Nanobody design against a Mycobacterium marinum AbiEi family antitoxin

The target was a type IV toxin-antitoxin system AbiEi family antitoxin domain-containing protein from Mycobacterium marinum.

Target sequence: MNANSRPPCPHCGGWMDTQIADALRFVRQHGGAVRPAEVQEHLGASARKANEVLWTLAQRGLLARIGHGVYTADLALGRRFLLEQLERLTPA

Starting nanobody, numbered sequentially along the chain: QVQLVESGGGLVQAGGSLRLSCAASGFIPGLQIYAWYRQAPGKEREWVAAIIIDIDITKYADSVKGRFTISRDNAKNTVYLQMNSLKPEDTAVYYCYVLDGDRYWGQGTQVTVSA

Here is the predicted structure of the unmutated complex.
Amino acid sequence: MNANSRPPCPHCGGWMDTQIADALRFVRQHGGAVRPAEVQEHLGASARKANEVLWTLAQRGLLARIGHGVYTADLALGRRFLLEQLERLTPA
Amino acid sequence: QVQLVESGGGLVQAGGSLRLSCAASGFIPGLQIYAWYRQAPGKEREWVAAIIIDIDITKYADSVKGRFTISRDNAKNTVYLQMNSLKPEDTAVYYCYVLDGDRYWGQGTQVTVSA
């Protein structure tokens, strides 16, 4: 369904919560790392909107960022990624 | 949009203490690394301390272990570096660094430790 065919209410969470819920389900079912373009295609939305949805999910602690424009619903993977990055910071 | 603001630097005598703050705006609560780096004049920037937010795992450079403590304030989205038993060798510009999938640097705060 094209998100532009249902105007969102900017002051309520109805349409935005539906997109957010749909994107979360998609990322969870994907099983791996996801980029904004994949979410954009799934939602039928603009690149800007896909980025906003992913940012919102990460803000809510439901996704982890594991690179520039790379997200996962696997929070344990996110923690392992950060532990690995922490080890790399030590030689600096 | 994303902004790191360091504060708390200044002039202090050897043996003294300072607490640096790094206030982050535009960042999302969750899994992030905050780190402090420092750079003395004519030297390469070096890592000092790091913390993984939410799980509070910390790591320190050997030169500061036992003297410096990195911590966070859950309510203020702020990370601190408590610096005790300061030495002239600790004189540097201290930079806040954040990794949350992207890498961000603050503008730095000067710490000067006089003999």
């Amino acid at each position: 369904m094209n998100a532009n065919s249902r105007p969102p209410c900017p002051h309520c969470g109805g349409w935005m919560d539906t997109q957010i819920a749909d994107a979360l389900r998609f990322v969870r079912q994907h099983g791996g790392a996801v980029r904004p373009a994949e979410v954009q295609e799934h939602l039928g939305a603009s690149a800007r909107k896909a980025n906003e949805v992913l940012w919102t999910l990460a803000q809510r602690g439901l996704l982890a960022r594991i690179g520039h424009g790379v997200y996962t619903a696997d929070l344990a993977l996110g923690r392992r990624f950060l532990l690995e990055q922490l080890e790399r910071l030590t030689p600096a | 949009q994303v902004q790191l603001v360091e504060s708390g630097g200044g002039l202090v005598q050897a043996g003294g203490s300072l607490r640096l703050s790094c206030a982050a705006s535009g960042f999302i609560p969750g899994l992030q690394i905050y780190a402090w780096y420092r750079q003395a004049p004519g030297k390469e920037r070096e890592w000092v301390a790091a913390i993984i937010i939410d799980i509070d795992i910390t790591k320190y450079a050997d030169s500061v272990k036992g003297r410096f403590t990195i911590s966070r304030d859950n309510a203020k989205n702020t990370v601190y570096l408590q610096m005790n038993s300061l030495k002239p060798e600790d004189t540097a510009v201290y930079y806040c660094y954040v990794l949350d999938g992207d890498r961000y640097w603050g503008q730095g705060t000067q710490v000067t430790v006089s003999a």

All structures and outcomes were computed, and none was measured experimentally.

1. The first candidate carried the binder changes Ala35Asn + Tyr104Leu. Ala35 in CDR1 had grazed target Leu89, and Tyr104 in CDR3 had grazed target Arg65. The pair ranked lower, leaving the starting design as the running best. The complex could not be modelled reliably, and neither change could be singled out.

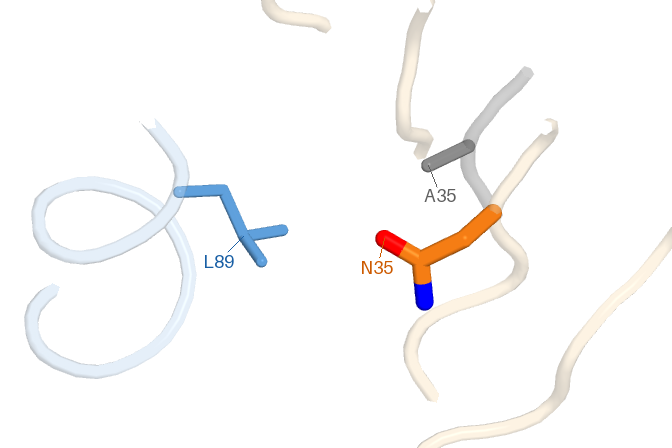
Ala35Asn near target Leu89, with the old side chain gray, the new one orange and target residues blue. Here and below, any dashes link polar atoms that lie close in one sampled model; some don't hold up in repeat predictions, and the text doesn't count them.

2. Leu31Ile + Asp100Gly altered a CDR1 contact with target Leu82 and a CDR3 salt bridge to target Arg65. This was computed to be unfavorable, and no dependable binding geometry emerged. Glycine cannot form the salt bridge, a plausible cost, though the two changes were not separated.

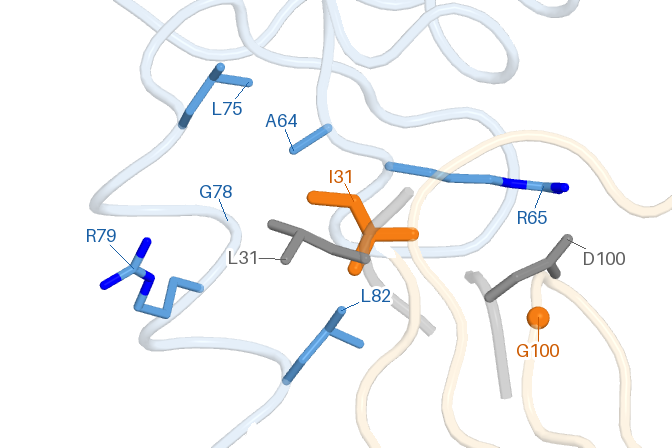
Leu31Ile + Asp100Gly with target residues including Arg65 and Leu82.

3. Next came Lys59Glu + Asp102Ser. Lys59 in CDR2 had touched target Leu86, hydrogen-bonded to Thr90 and formed a salt bridge with Glu87. Asp102 in CDR3 had paired with target Arg65 and hydrogen-bonded to His68. The candidate ranked far lower, with its placement uncertain. Removing two salt bridges and putting a negative charge near Glu87 probably contributed.

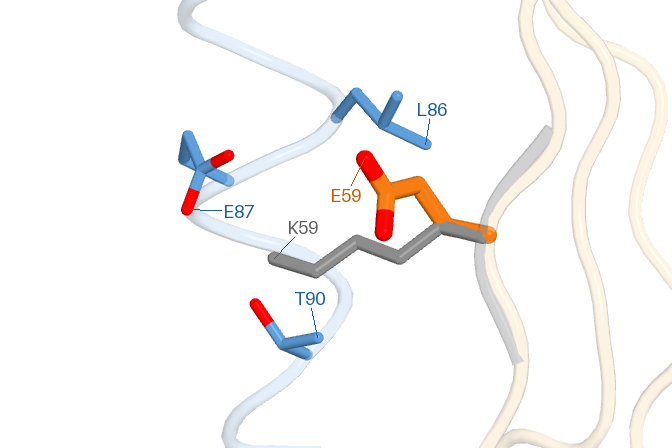
Lys59Glu laid onto the earlier design's pose, with target Leu86, Glu87 and Thr90.

4. In Ile33Trp + Gly101Lys, the CDR1 isoleucine had rested against target Leu82, Gln85 and Leu86, while the CDR3 glycine had lightly met Arg65, Gly67 and His68. Binding was predicted to be much weaker, and no trustworthy arrangement was found. Tryptophan may have been too bulky, or lysine unwelcome near Arg65.

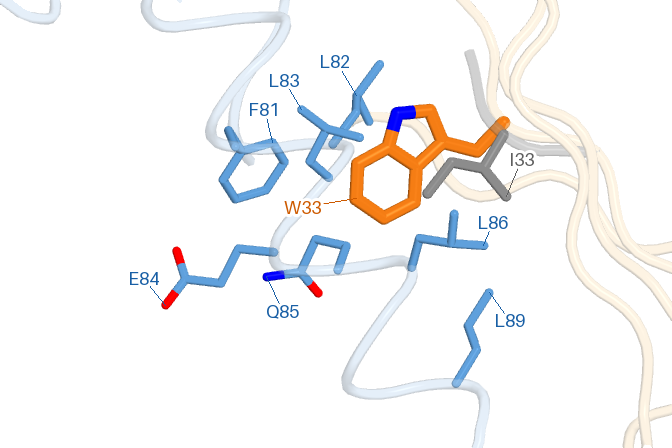
Ile33Trp laid onto the earlier design's pose, with target residues including Leu82, Gln85 and Leu86.

5. Leu99Phe replaced a CDR3 residue that lay against target Gln85. The ranking was essentially unchanged, and the running best stayed. The ring added contacts with target Phe81 and Leu82, but binder Ile28 lost Gln59, perhaps offsetting the gain.

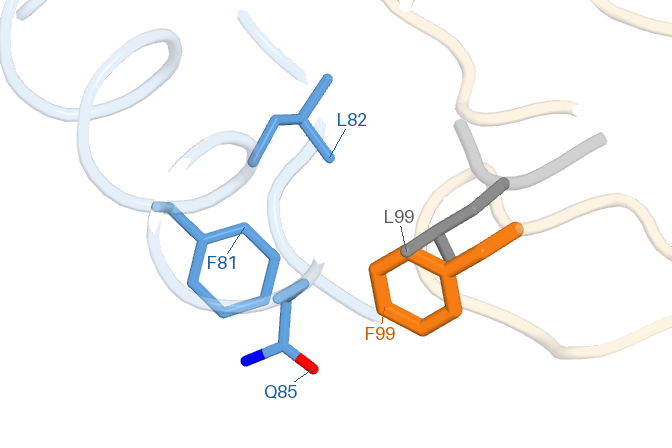
Leu99Phe with target Phe81, Leu82 and Gln85.

6. Ile55Leu changed the CDR2 residue resting on target Arg79. It was computed to be neutral and was not kept. Leucine made the same contact, suggesting that either aliphatic shape suited the arginine's hydrocarbon stem.

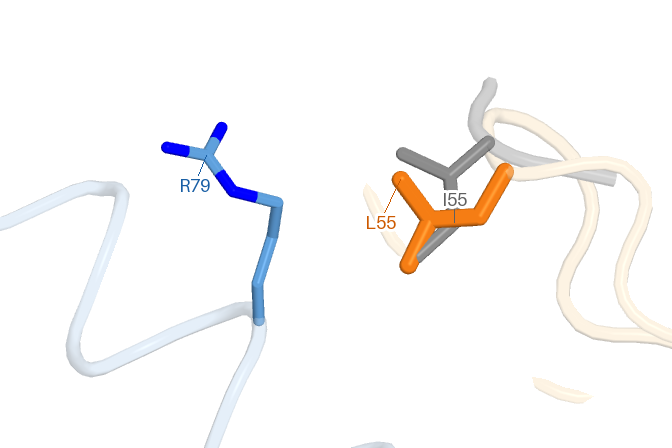
Ile55Leu beside target Arg79.

7. Gly26Arg + Ile28Phe altered CDR1, where Gly26 had brushed target Trp55 and Ile28 had contacted Trp55, Ala58 and Gln59. The candidate ranked about level and was set aside. Arg26 lay against Trp55, which Phe28 only grazed. Binder Pro29 gained contacts with Trp55 and Ala58, and Gly30 a backbone hydrogen bond to Ala58, so the loop seemed to trade one set of contacts for another.

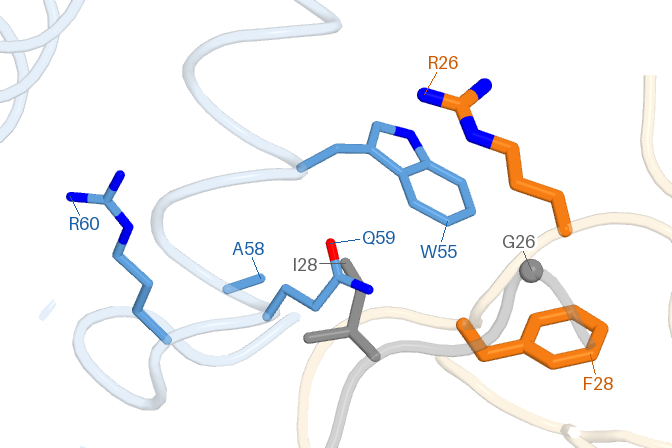
Gly26Arg + Ile28Phe with target Trp55, Ala58, Gln59 and Arg60.

8. Gln32His replaced a CDR1 residue in marginal contact with target Leu82. The candidate was predicted to bind more tightly and became the running best. Histidine touched Leu82 just as lightly, and binder Ile28 lost its contact with Gln59, so the contacts did not explain the gain.

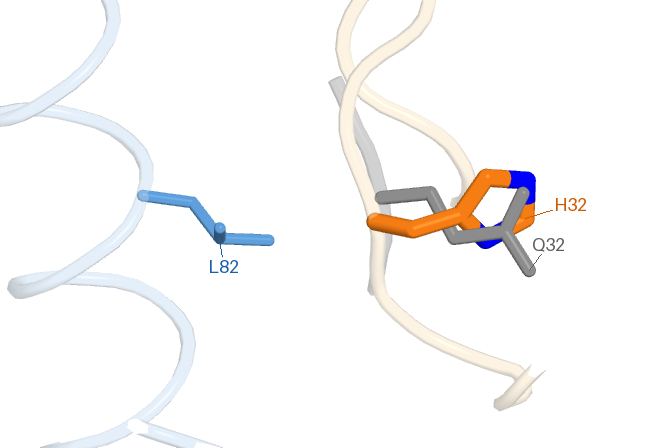
Gln32His near target Leu82.

9. Tyr104Asn revisited the tyrosine that skimmed target Arg65. It ranked lower. Asparagine made no lasting target contact. The binder gained a contact with Trp55 and hydrogen bonds to the Leu89 and Thr90 backbones, but Leu31 lost Arg79, and the backbones of Asp100 and Gly101 lost hydrogen bonds to Arg65 and His68. The tyrosine may have supported the shape of CDR3, which would also fit candidate 1.

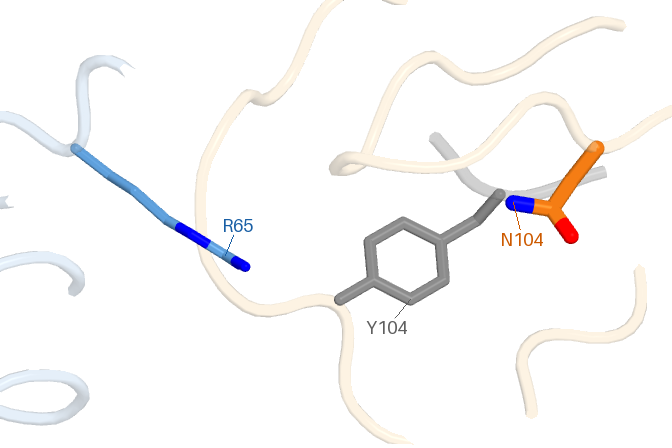
Tyr104Asn near target Arg65.

10. Pro29Ser + Leu99Phe combined changes at residues that had contacted target Ala58 and Gln85, respectively. The pair was computed to be favorable and was carried forward. Ser29 met target Arg65, and Phe99 again covered Phe81, Leu82 and Gln85. Since Leu99Phe alone had been neutral, freeing CDR1 from proline's constraint may have helped, although serine was never tested alone.

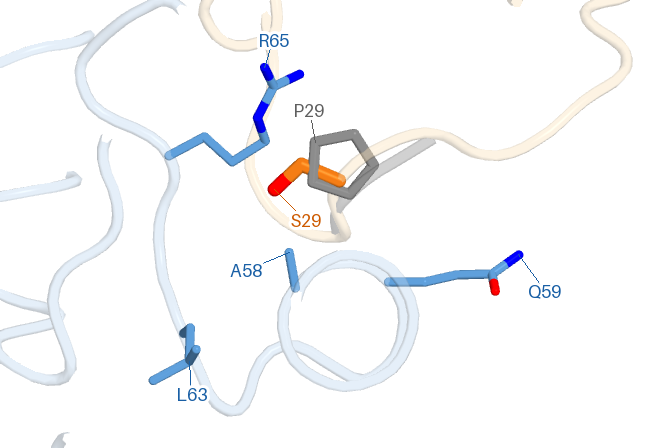
Pro29Ser with target Ala58, Gln59, Leu63 and Arg65.

11. With Ile52Phe + Phe99His, the changes fell on a CDR2 residue touching target Leu82, Leu83 and Leu86, and on the ring touching Phe81, Leu82 and Gln85. Weaker binding was predicted. Phe52 lost Leu86 and His99 lost Leu82, although binder Tyr37 gained Leu89. Poorer coverage of the target's leucines was a likely cause, with each change's share unknown.

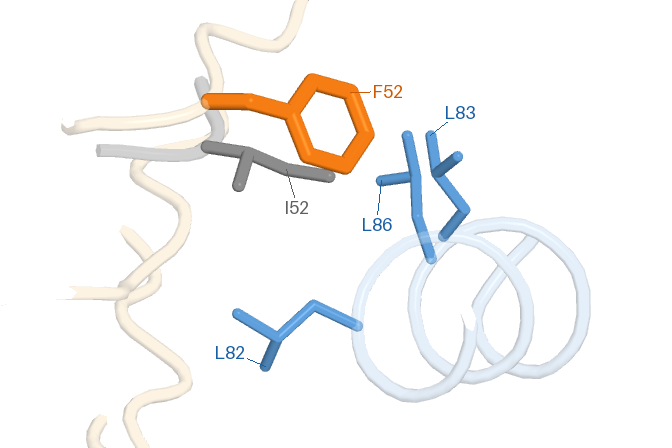
Ile52Phe with target Leu82, Leu83 and Leu86.

12. Arg103Glu reversed the charge of a CDR3 residue that had brushed target Gln85. This candidate ranked higher and became the running best. Glutamate had no persistent target contact, but binder Trp47 and Lys59 gained hydrogen bonds to the backbones of Pro91 and Thr90. The benefit was probably indirect, perhaps from a charge better suited to this arginine-rich surface.

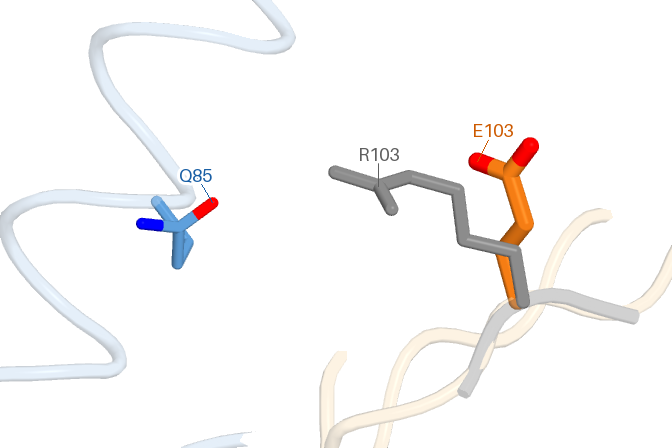
Arg103Glu near target Gln85.

13. Ile57Trp enlarged a CDR2 residue in light contact with target Leu83 and Leu86. The change was computed to be strongly unfavorable. Tryptophan pressed against both leucines, and binder Leu31 and Ala50 gained contacts with Leu82 and Leu86, respectively. However, Lys59 lost Leu86 and Trp47 lost its hydrogen bond to Pro91, suggesting that the large ring disturbed its neighbors.

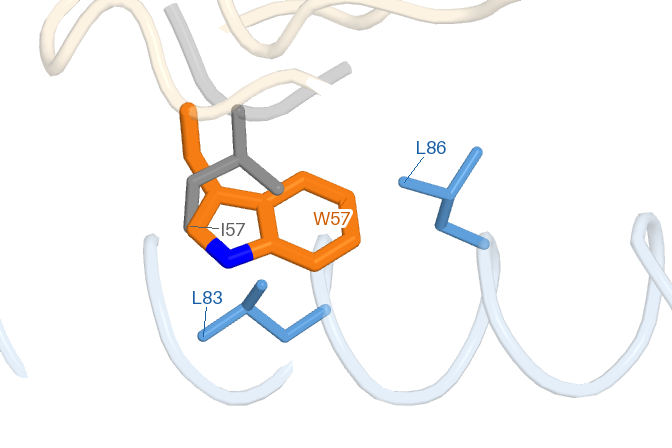
Ile57Trp with target Leu83 and Leu86.

14. Gly30Ala added a methyl group to a CDR1 residue whose backbone hydrogen-bonded to that of target Ala58. Tighter binding was predicted, and the change was kept. The hydrogen bond survived, binder Ser29 moved from Arg65 to Ala58, and Leu31 gained Gly78 and Leu82. Alanine, being less flexible than glycine, may have steadied the loop.

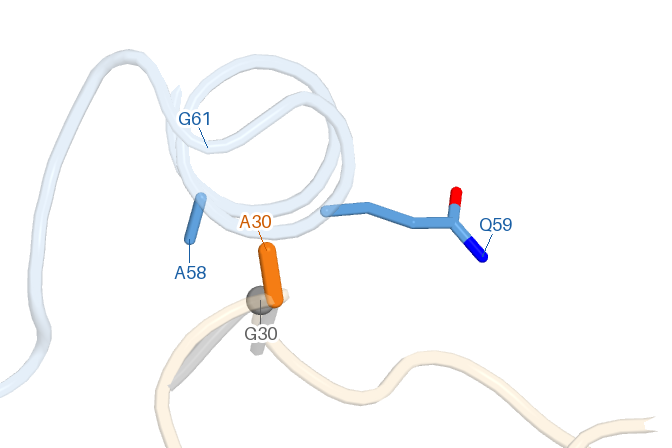
Gly30Ala with target Ala58, Gln59 and Gly61.

15. Tyr34Lys + Asp54Glu changed residues in CDR1 and CDR2 that had no consistent contact with the target. The pair ranked higher and was carried into the running best. Neither new residue made a consistent contact either, leaving the gain unexplained.

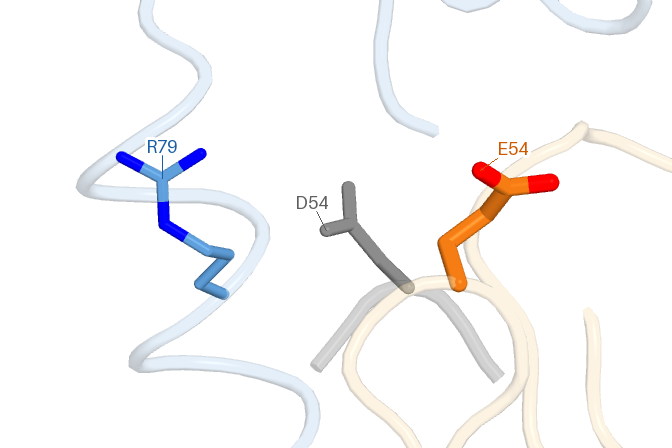
Asp54Glu shown with target Arg79.

16. His32Phe exchanged the histidine that grazed target Leu82. The candidate was predicted to bind far more weakly. Phenylalanine made no stable target contact. Binder Ile55 gained Leu83, but Ser29 and Ala30 lost their hold on Ala58, and Leu31 lost Gly78. Position 32 seemed to influence how CDR1 sat, with histidine suiting it better than either glutamine or a nonpolar ring.

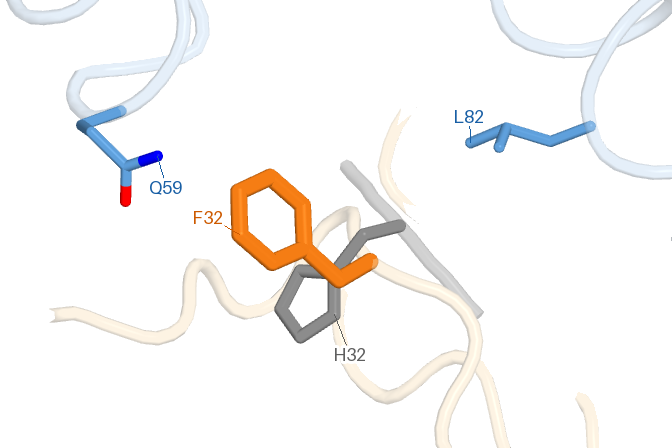
His32Phe with target Gln59 and Leu82.

17. Leu31Ile was tried alone, at a residue now touching target Gly78, Arg79 and Leu82. It ranked about the same and was not adopted. Isoleucine kept Arg79 and Leu82 but lost Gly78. This tolerance pointed toward Asp100Gly as the problem in candidate 2, although the surrounding sequence had since changed.

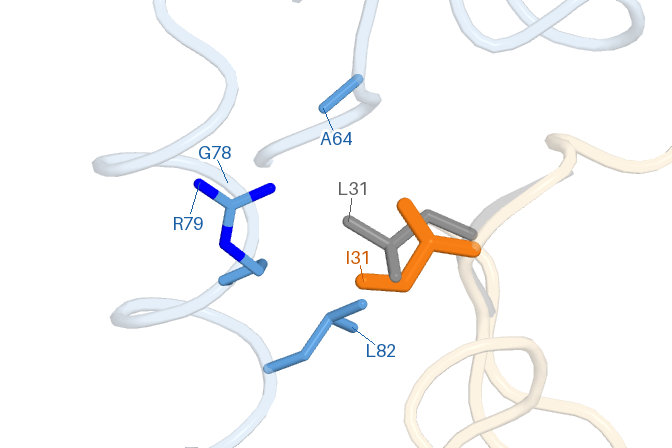
Leu31Ile with target Ala64, Gly78, Arg79 and Leu82.

The best design overall was candidate 15, which ranked far higher than the start and had a confidently predicted interface. It carried Pro29Ser + Gly30Ala + Gln32His + Tyr34Lys + Asp54Glu + Leu99Phe + Arg103Glu.

Final sequence: QVQLVESGGGLVQAGGSLRLSCAASGFISALHIKAWYRQAPGKEREWVAAIIIEIDITKYADSVKGRFTISRDNAKNTVYLQMNSLKPEDTAVYYCYVFDGDEYWGQGTQVTVSA

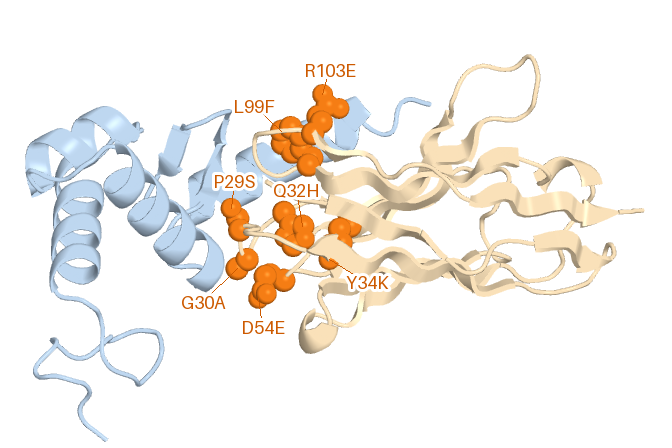
The final complex, with the target pale blue, the binder pale orange and the side chains that differed from the start as orange spheres.

The predictions favored hydrophobic coverage of the target helix bearing Phe81, Leu82, Leu83, Leu86 and Leu89. Binder Ile33, Ile52 and Tyr97 supplied it, along with leucine or isoleucine at 31 and 55 and phenylalanine or leucine at 99. Just beyond, binder Trp47 lay against target Thr90 and Pro91. The favored designs also kept complementary charges, with binder Lys59 facing target Glu87, and Asp100 and Asp102 facing Arg65 beside His68.

In CDR1, binder Phe27 contacted target Trp55 and Gln59, and the predictions favored small residues at 29 and 30 next to Ala58, with histidine at 32. Glutamate at 103 was preferred to arginine despite making no lasting contact. The predictions argued against tryptophan at 57, phenylalanine at 32 and replacing Tyr104. From paired changes only, they also cautioned against removing the salt bridges, enlarging positions 33, 52 or 101, and placing histidine at 99.